# Side-chain replacements in a minibinder designed against CD69

Target, CD69 (Boreoeutheria): MNSEECSITENSSSHLERGQRVGKYNCPGFYENLESFDHHAASCKNEWFSYNGKCYFFSTTTKTWALAQKSCSEDDATLAVIDSEKDMAFLKRYAGGLKHWIGLRNEASQTWKWANGKEFNSWFNVTGSKKCVSLNHTDVASVDCEANLHWICSKASL

Starting binder: NEEGLTPAERHFARQVRRLIRRMQRRLRSMREGEDGPTEEELEQLIEDAPSALEFLIEEYEESQ

Backbone model:
């Protein structure tokens, strides 16, 4: 069961003796074909997770809300915009115990807006009285926007 | 297409590999600190990975 050893092995003499092991998981051609298919099928980037028509990036470092949003924009994404309870459940499970910024912020006009500019229609509750929103496995809560938290970016996949 | 895997199996394998890479990156990020990872940071990583993996398993089972 050695699927993680299936690195790209573009070697002109690489017709491998592994044909005998086709019934055993043989990796050399598998990952090359799979990766090529994924790129050509407009899949998510290597480090991004695909779910329900979108790509998500979960950071491994921390930043303030504004800096996290800027980081997402460098990949033509925003801090995560969450469209459904199914998407919310996925994000909470992947966030785990660490708080992650999402793309919801209270504007100076006291309205909640998504990072893509849409107003929030209050389909889930946000606890607390701060202006930037984070999530983890257990809750969705507002946090001081200057806190350093992990973050989630989202963009459409296609 | 690789022989022997369905589209759902390929999607599952890809998502598991991405999860492993994310966990490895978290571990490396912890090591960059002067003091290294704390016991609490390591315990959080160990708790988070199974939860994400369980979600991937559930997603695969629902696609069957």
């Amino acid at each position: 069961m050695n699927s993680e050893e299936c690195s790209i092995t573009e070697n002109s003499s690489s017709h491998l003796e592994r044909g005998q092991r086709v019934g055993k998981y043989n990796c050399p051609g598998f990952y090359e074909n799979l990766e090529s298919f994924d790129h050509h099928a407009a899949s998510c980037k290597n480090e991004w997770f695909s779910y329900n028509g979108k790509c998500y990036f979960f950071s491994t470092t921390t930043k303030t809300w504004a800096l996290a949003q800027k980081s997402c924009s460098e990949d033509d994404a925003t801090l995560a915009v969450i469209d459904s309870e199914k998407d919310m459940a996925f994000l909470k499970r992947y966030a785990g115990g660490l708080k992650h910024w999402i793309g919801l912020r209270n504007e100076a006009s006291q309205t909640w807006k998504w990072a893509n500019g849409k107003e929030f229609n209050s389909w889930f509750n946000v606890t607390g009285s701060k202006k930037c929103v984070s999530l983890n496995h257990t809750d969705v809560a507002s946090v001081d926007c200057e806190a350093n938290l992990h973050w989630i970016c989202s963009k459409a996949s296609l | 297409n690789e022989e022997g895997l369905t589209p759902a199996e390929r999607h599952f394998a890809r998502q598991v590999r991405r999860l492993i890479r994310r966990m490895q990156r978290r571990l490396r990020s912890m090591r960059e600190g002067e003091d290294g990872p704390t016991e609490e940071e390591l315990e959080q990583l160990i708790e988070d990975a199974p939860s994400a993996l369980e979600f991937l398993i559930e997603e695969y089972e629902e696609s069957q």

All structures and outcomes described here were predicted by computation, and none was measured experimentally.

## 1. Ala52→Ile

Ala52, in binder helix 2, rested against target Tyr94. With isoleucine there, predicted binding was reduced, and the starting design remained the parent. The mutant could not be placed reliably on the target, perhaps because a branched side chain needed more room than Tyr94 allowed.

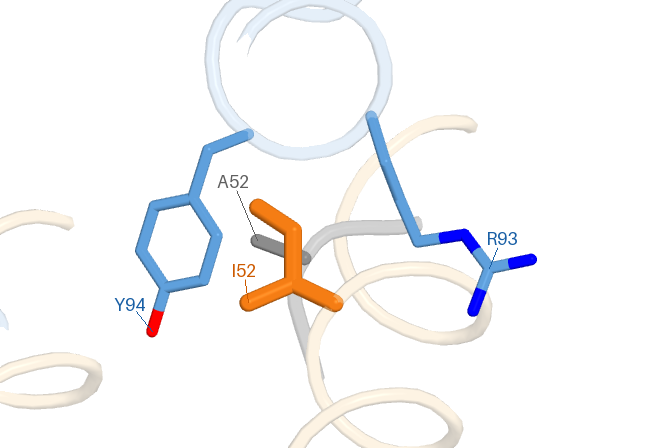
Ala52→Ile near target Arg93 and Tyr94, with the old side chain in gray, the new one in orange and target residues in blue. In every panel, a dashed line is a polar contact in that particular model; only those that persist from model to model count as bonds in the text.

## 2. Arg22→Phe

In binder helix 1, Arg22 lay against target Phe49 and Phe58 and hydrogen-bonded to the backbone of target Tyr94. The modelled interface improved, and this mutant became the parent.

Phe22 touched both target phenylalanines and target Thr60. The binder shifted: its Leu19 left target Phe49, while its Arg26 exchanged target Thr60 for contact with Leu98 and hydrogen bonds to His100 and the Ser59 backbone. A nonpolar side chain probably suited the aromatic patch better than a charged one.

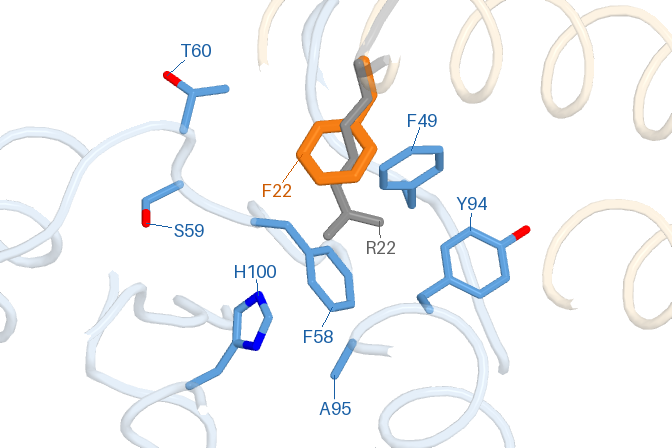
Arg22→Phe among target Phe49, Phe58, Thr60 and Tyr94.

## 3. Glu54→Asn

Binder Glu54 formed a salt bridge with target Arg93. Predicted binding was essentially unchanged by the replacement, and the parent was kept. Asn54 only grazed the arginine, suggesting that the bridge contributed little, as is common where water competes for charged groups.

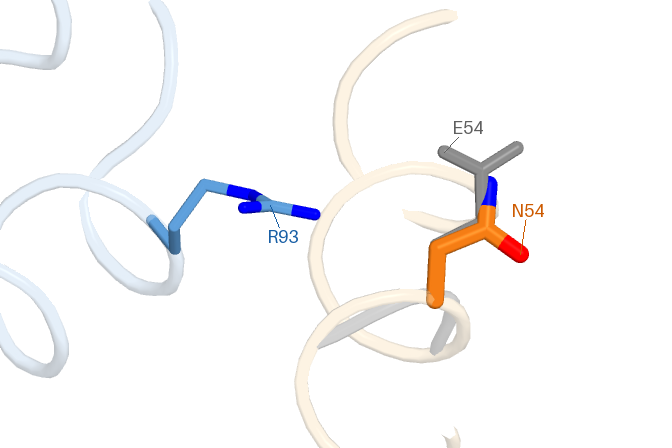
Glu54→Asn beside target Arg93, with the parent superimposed on the mutant's pose.

## 4. Arg26→Gln + Leu56→Trp

Binder Arg26 hydrogen-bonded to target His100 and the Ser59 backbone and touched target Leu98 and His150, while binder Leu56 met target Tyr94. Predicted affinity fell sharply, and neither replacement was retained. No dependable binding geometry emerged. Glutamine may have lacked arginine's reach and charge, or tryptophan may have crowded the interface.

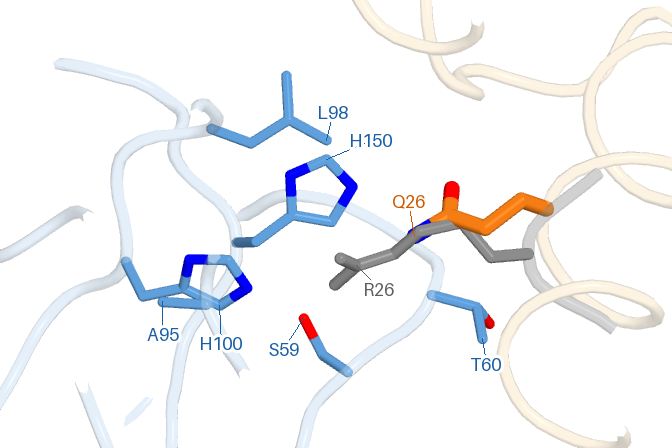
Arg26→Gln, overlaid on the parent's pose, near target Ser59, Leu98, His100 and His150.

## 5. Arg10→Leu + Arg18→Tyr + Phe55→Trp

Binder Arg10 had no consistent partner, whereas Arg18 hydrogen-bonded to the target backbone at Cys44 and Trp48 and lay against target Phe49. Binder Phe55 contacted target Tyr51, Phe90 and Arg93. The mutant was predicted to bind far worse and was discarded. Its placement was uncertain, and bulkier rings at binder positions 18 and 55 were plausible but unseparated causes.

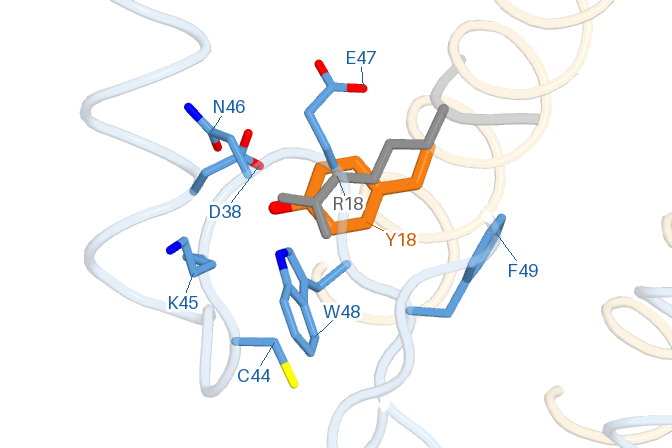
Arg18→Tyr near target Cys44, Trp48 and Phe49.

## 6. Gln15→Pro

Binder Gln15 made a hydrogen bond to the backbone of target Ser50. The modelled interface deteriorated severely, so the parent stood. The prediction settled on no clear bound arrangement. Proline cannot donate hydrogen bonds, and it probably both removed this contact and distorted helix 1.

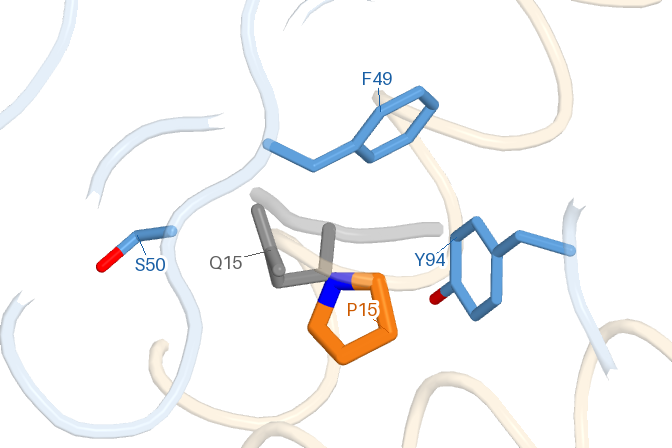
Gln15→Pro, overlaid on the parent's pose, with target Phe49, Ser50 and Tyr94.

## 7. Val16→Ala

Val16, in binder helix 1, made no persistent contact with the target. Predicted affinity rose with alanine, which was carried forward.

Ala16 likewise had no steady partner, but binder Gln15 and Leu19 now touched target Phe49, and binder Arg26 regained target Thr60. Binder Leu56 drew away from target Tyr94. The benefit appeared indirect, with the smaller side chain possibly letting the helix settle differently.

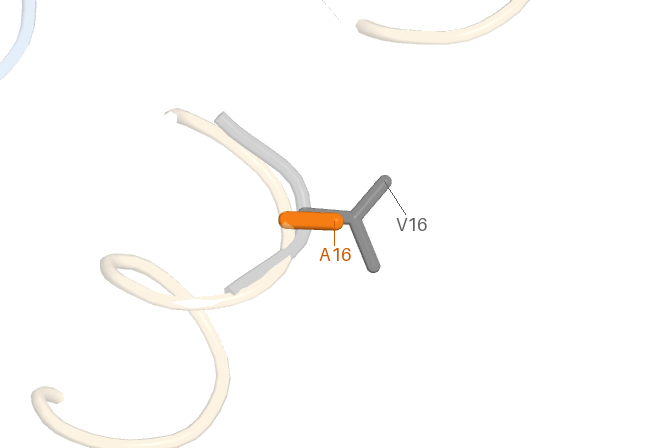
Val16→Ala, with no target residue near enough to be drawn.

## 8. Arg10→Phe + Phe22→Gln + Ala52→Val

Binder Arg10 lacked a stable contact, Phe22 lay on target Phe49, Phe58 and Thr60, and binder Ala52 met target Tyr94. Predicted binding was greatly reduced, and the parent was retained. No reliable complex was obtained. A polar amide on the aromatic patch may have been costly, as may branching at position 52, in keeping with mutant 1.

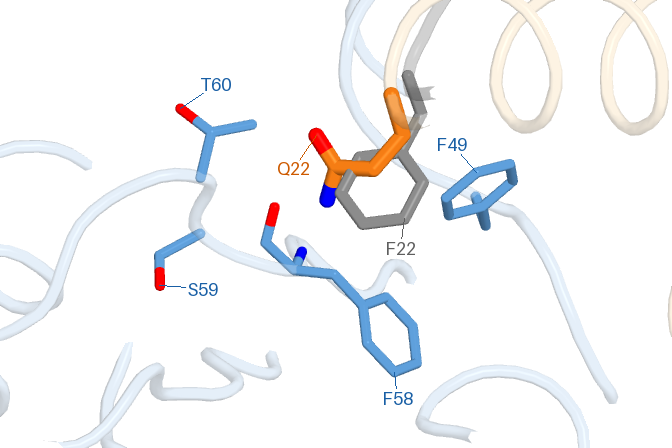
Phe22→Gln, overlaid on the parent's pose, against target Phe49, Phe58 and Thr60.

## 9. Arg18→Lys + Leu56→Glu

Binder Arg18 bonded to the backbone of target Cys44 and Trp48 and touched target Phe49, while binder Leu56 only brushed target Tyr94. This mutant was predicted to bind worse and was not kept.

In a shifted pose, Lys18 held target Trp48 and Phe49 but traded Cys44 for Asn46. Glu56 hydrogen-bonded to target Tyr94, while binder Phe55 lost contact with target Ala89 and Tyr94. The new bond may not have repaid that lost packing or the cost of drawing a carboxylate out of water.

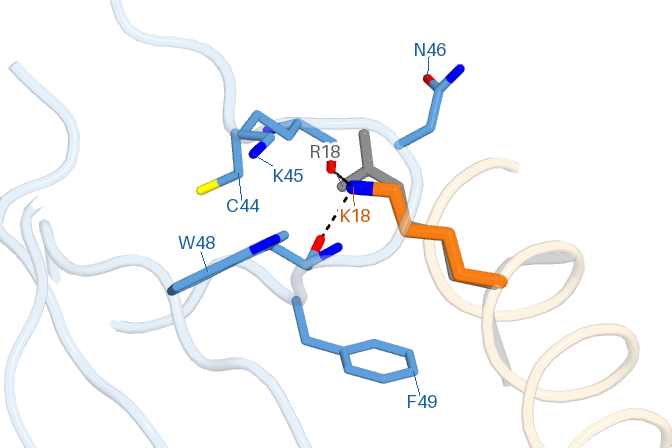
Arg18→Lys near target Cys44, Asn46, Trp48 and Phe49, with the parent superimposed on the mutant's pose.

## 10. Phe55→Trp + Glu59→Asp

Binder Phe55 sat among target Tyr51, Ala89, Phe90, Arg93 and Tyr94, and binder Glu59 also touched Tyr51. Predicted affinity fell steeply, leaving the parent in place. The mutant had no well-defined position on the target. Tryptophan, also present in mutant 5, may have been too large for this site, although the shorter aspartate could have contributed.

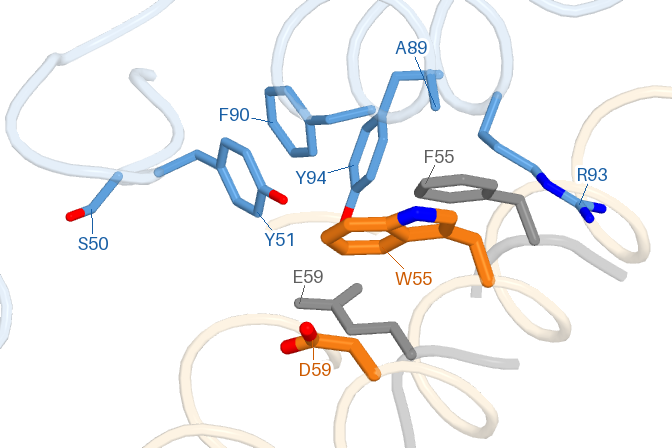
Phe55→Trp + Glu59→Asp with target Tyr51, Phe90, Arg93 and Tyr94.

## 11. Arg18→Trp + Arg26→Thr + Gln44→Tyr

Binder Arg18 engaged target Cys44, Trp48 and Phe49; binder Arg26 reached target Ser59, Thr60, Leu98, His100 and His150; and binder Gln44 lay against target Gly97 and Leu98. The modelled interface deteriorated greatly, and the mutant was dropped. Its contacts could not be assigned with confidence. Loss of the arginines' hydrogen bonds was one possible cause.

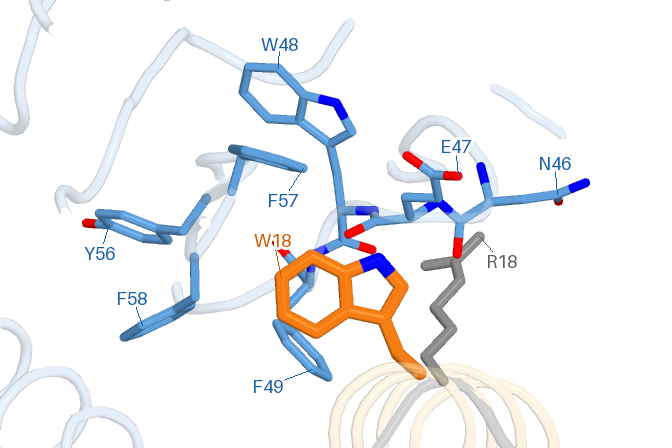
Arg18→Trp, overlaid on the parent's pose, near target Glu47, Trp48 and Phe49.

## 12. Leu19→Met + Arg26→Phe + Glu58→Asp

Binder Leu19 touched target Phe49, binder Arg26 bonded to target Ser59 and His100, and binder Glu58 formed a salt bridge with target Arg93. The combination was predicted to bind much worse and was set aside. It yielded no trustworthy pose. Arg26→Phe was the most drastic chemical change, but this mutant did not isolate it.

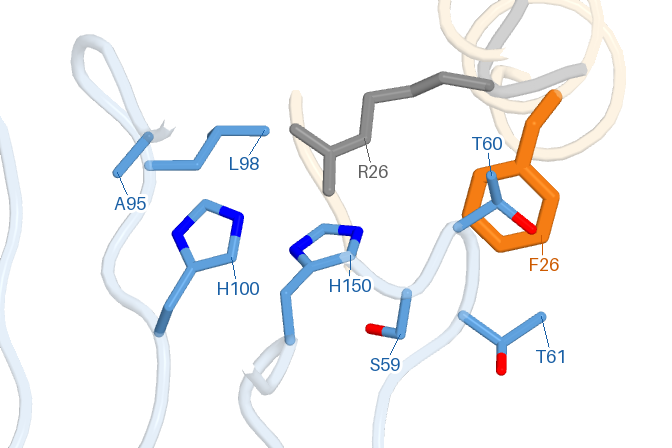
Arg26→Phe, overlaid on the parent's pose, among target Ser59, Thr60, Leu98 and His100.

## 13. Arg18→Lys + Phe22→Leu + Met30→Ile

Binder Arg18 still engaged target Cys44, Trp48 and Phe49, binder Phe22 covered target Phe49, Phe58 and Thr60, and binder Met30 had no regular partner. Predicted binding was improved, and all three replacements entered the parent.

Lys18 kept the backbone bond to target Trp48 and touched target Glu47 and Phe49, while Leu22 stayed on both target phenylalanines. Binder Arg21 and Arg25 gained salt bridges to target Glu47. Arg25 also reached target Thr60, as binder Arg26 left target Ser59, Thr60 and His150. The new charge pairs may have helped, although no single replacement could be credited. Tolerance of Lys18 here pointed to Glu56 as the likelier liability in mutant 9.

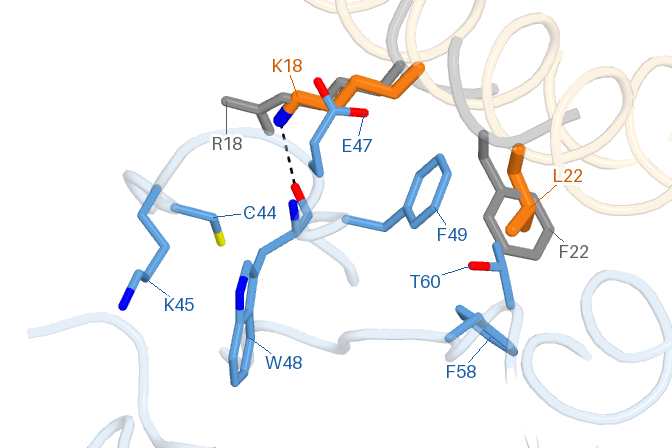
Arg18→Lys + Phe22→Leu with target Glu47, Trp48, Phe49 and Phe58.

## 14. Glu54→Ala

In this parent, binder Glu54 made only marginal contact with target Arg93. Alanine left predicted affinity about the same and was not adopted. Ala54 was similarly peripheral, and binder Arg26 gained contact with target Ala95. As with asparagine, removing this charge seemed to matter little.

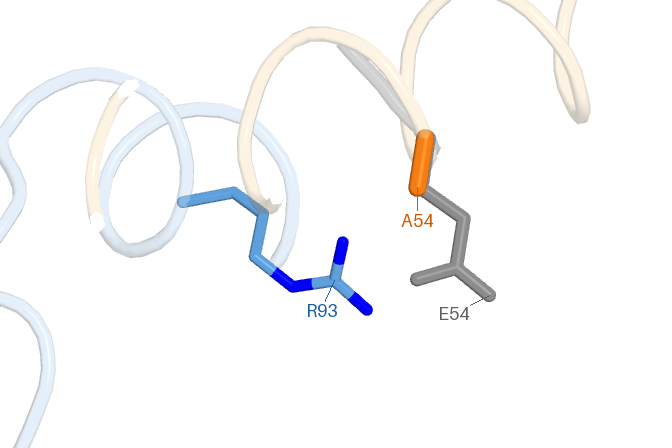
Glu54→Ala beside target Arg93, with the parent superimposed on the mutant's pose.

## 15. Arg26→Phe

Binder Arg26 now hydrogen-bonded to target His100 and the backbone of target Tyr94 and Ala95, and lay against target Leu98. With this replacement alone, predicted affinity fell sharply, so arginine stayed. No convincing bound position was found. The site probably favored a long, charged hydrogen-bond donor, consistent with the mutants carrying glutamine or threonine there.

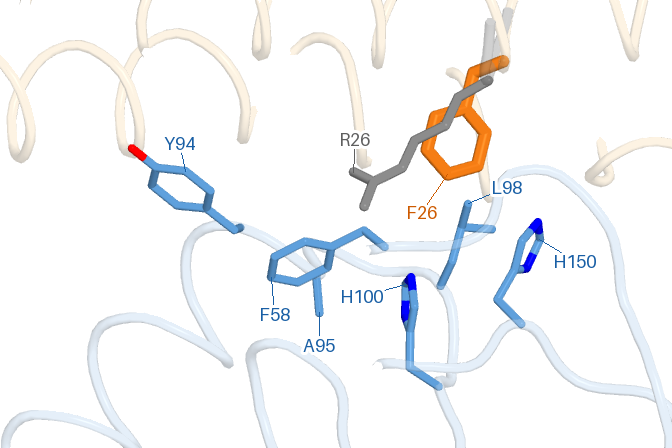
Arg26→Phe, overlaid on the parent's pose, near target Tyr94, Ala95, Leu98 and His100.

## 16. Arg25→Leu

Binder Arg25 formed a salt bridge with target Glu47 and touched target Thr60. Predicted binding was effectively unchanged, and the parent was kept. Leu25 preserved the Thr60 contact, and binder Arg26 gained packing against target Ala95. The bridge appeared dispensable, perhaps because binder Arg21 also paired with that glutamate.

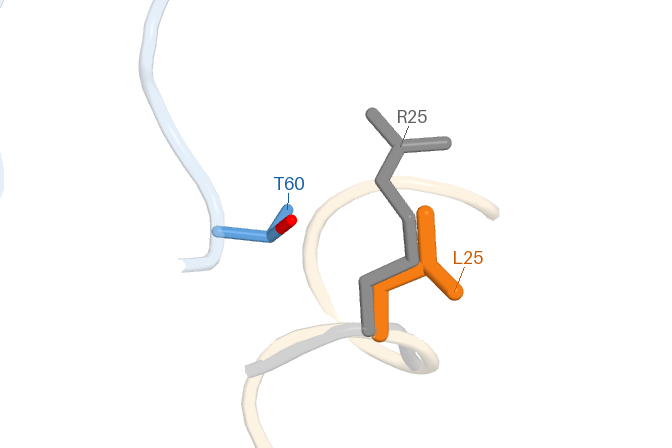
Arg25→Leu beside target Thr60, with the parent superimposed on the mutant's pose.

## 17. Ser29→Ala + Pro50→Ile

Binder Ser29 hydrogen-bonded to the backbone of target Thr60, while Pro50, in binder helix 2, had no lasting target contact. The modelled interface improved, and both replacements were retained.

Neither new residue touched the target consistently. Binder Arg21 added packing against target Glu47, binder Glu54 regained its bridge to target Arg93, and binder Arg26 lost its bond to target Ala95. These changes did not clearly explain the gain. Both replacements favor helix formation relative to the old residues and may have steadied the binder.

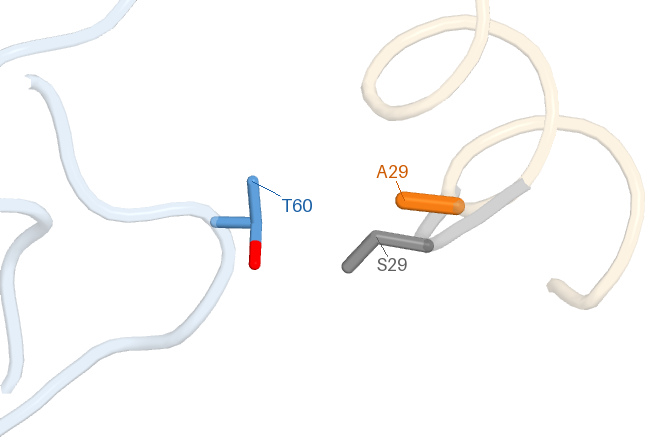
Ser29→Ala beside target Thr60.

## Final design and target preferences

Mutant 17 was the best design overall and was predicted to bind far better than the starting binder. It carried Val16→Ala + Arg18→Lys + Arg22→Leu + Ser29→Ala + Met30→Ile + Pro50→Ile.

Final binder: NEEGLTPAERHFARQARKLIRLMQRRLRAIREGEDGPTEEELEQLIEDAISALEFLIEEYEESQ

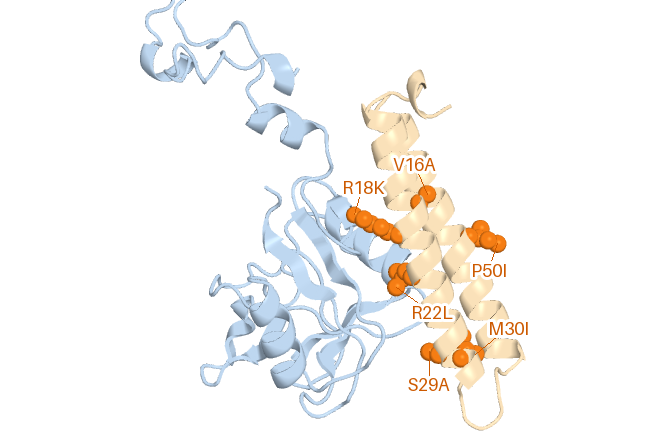
The final complex, with the target in pale blue, the binder in pale orange and side chains differing from the start as orange spheres.

The final interface was modelled with confidence. On binder helix 1, the predictions favored leucine or phenylalanine at position 22, against target Phe49 and Phe58. Around it they favored long polar side chains bonded to the target backbone: Gln15 to target Ser50, lysine or arginine at 18 to target Trp48, and Arg26 to target Tyr94. On helix 2, they favored a small Ala52 against target Tyr94, and Phe55 among target Tyr51, Ala89, Phe90, Arg93 and Tyr94. Binder Asp48 and Ser51 bonded to target Gly97 and Arg93, respectively, but were never varied.

The predictions disfavored proline at binder position 15, loss of Arg26 and branching at 52. Large rings at 18, glutamine at 22, tryptophan at 55 or 56 and glutamate at 56 also looked unfavorable, though they were tried only in combinations. Salt bridges from binder positions 25 and 54 appeared optional, whereas a replacement without direct target contact, Val16→Ala, was enough to improve predicted binding.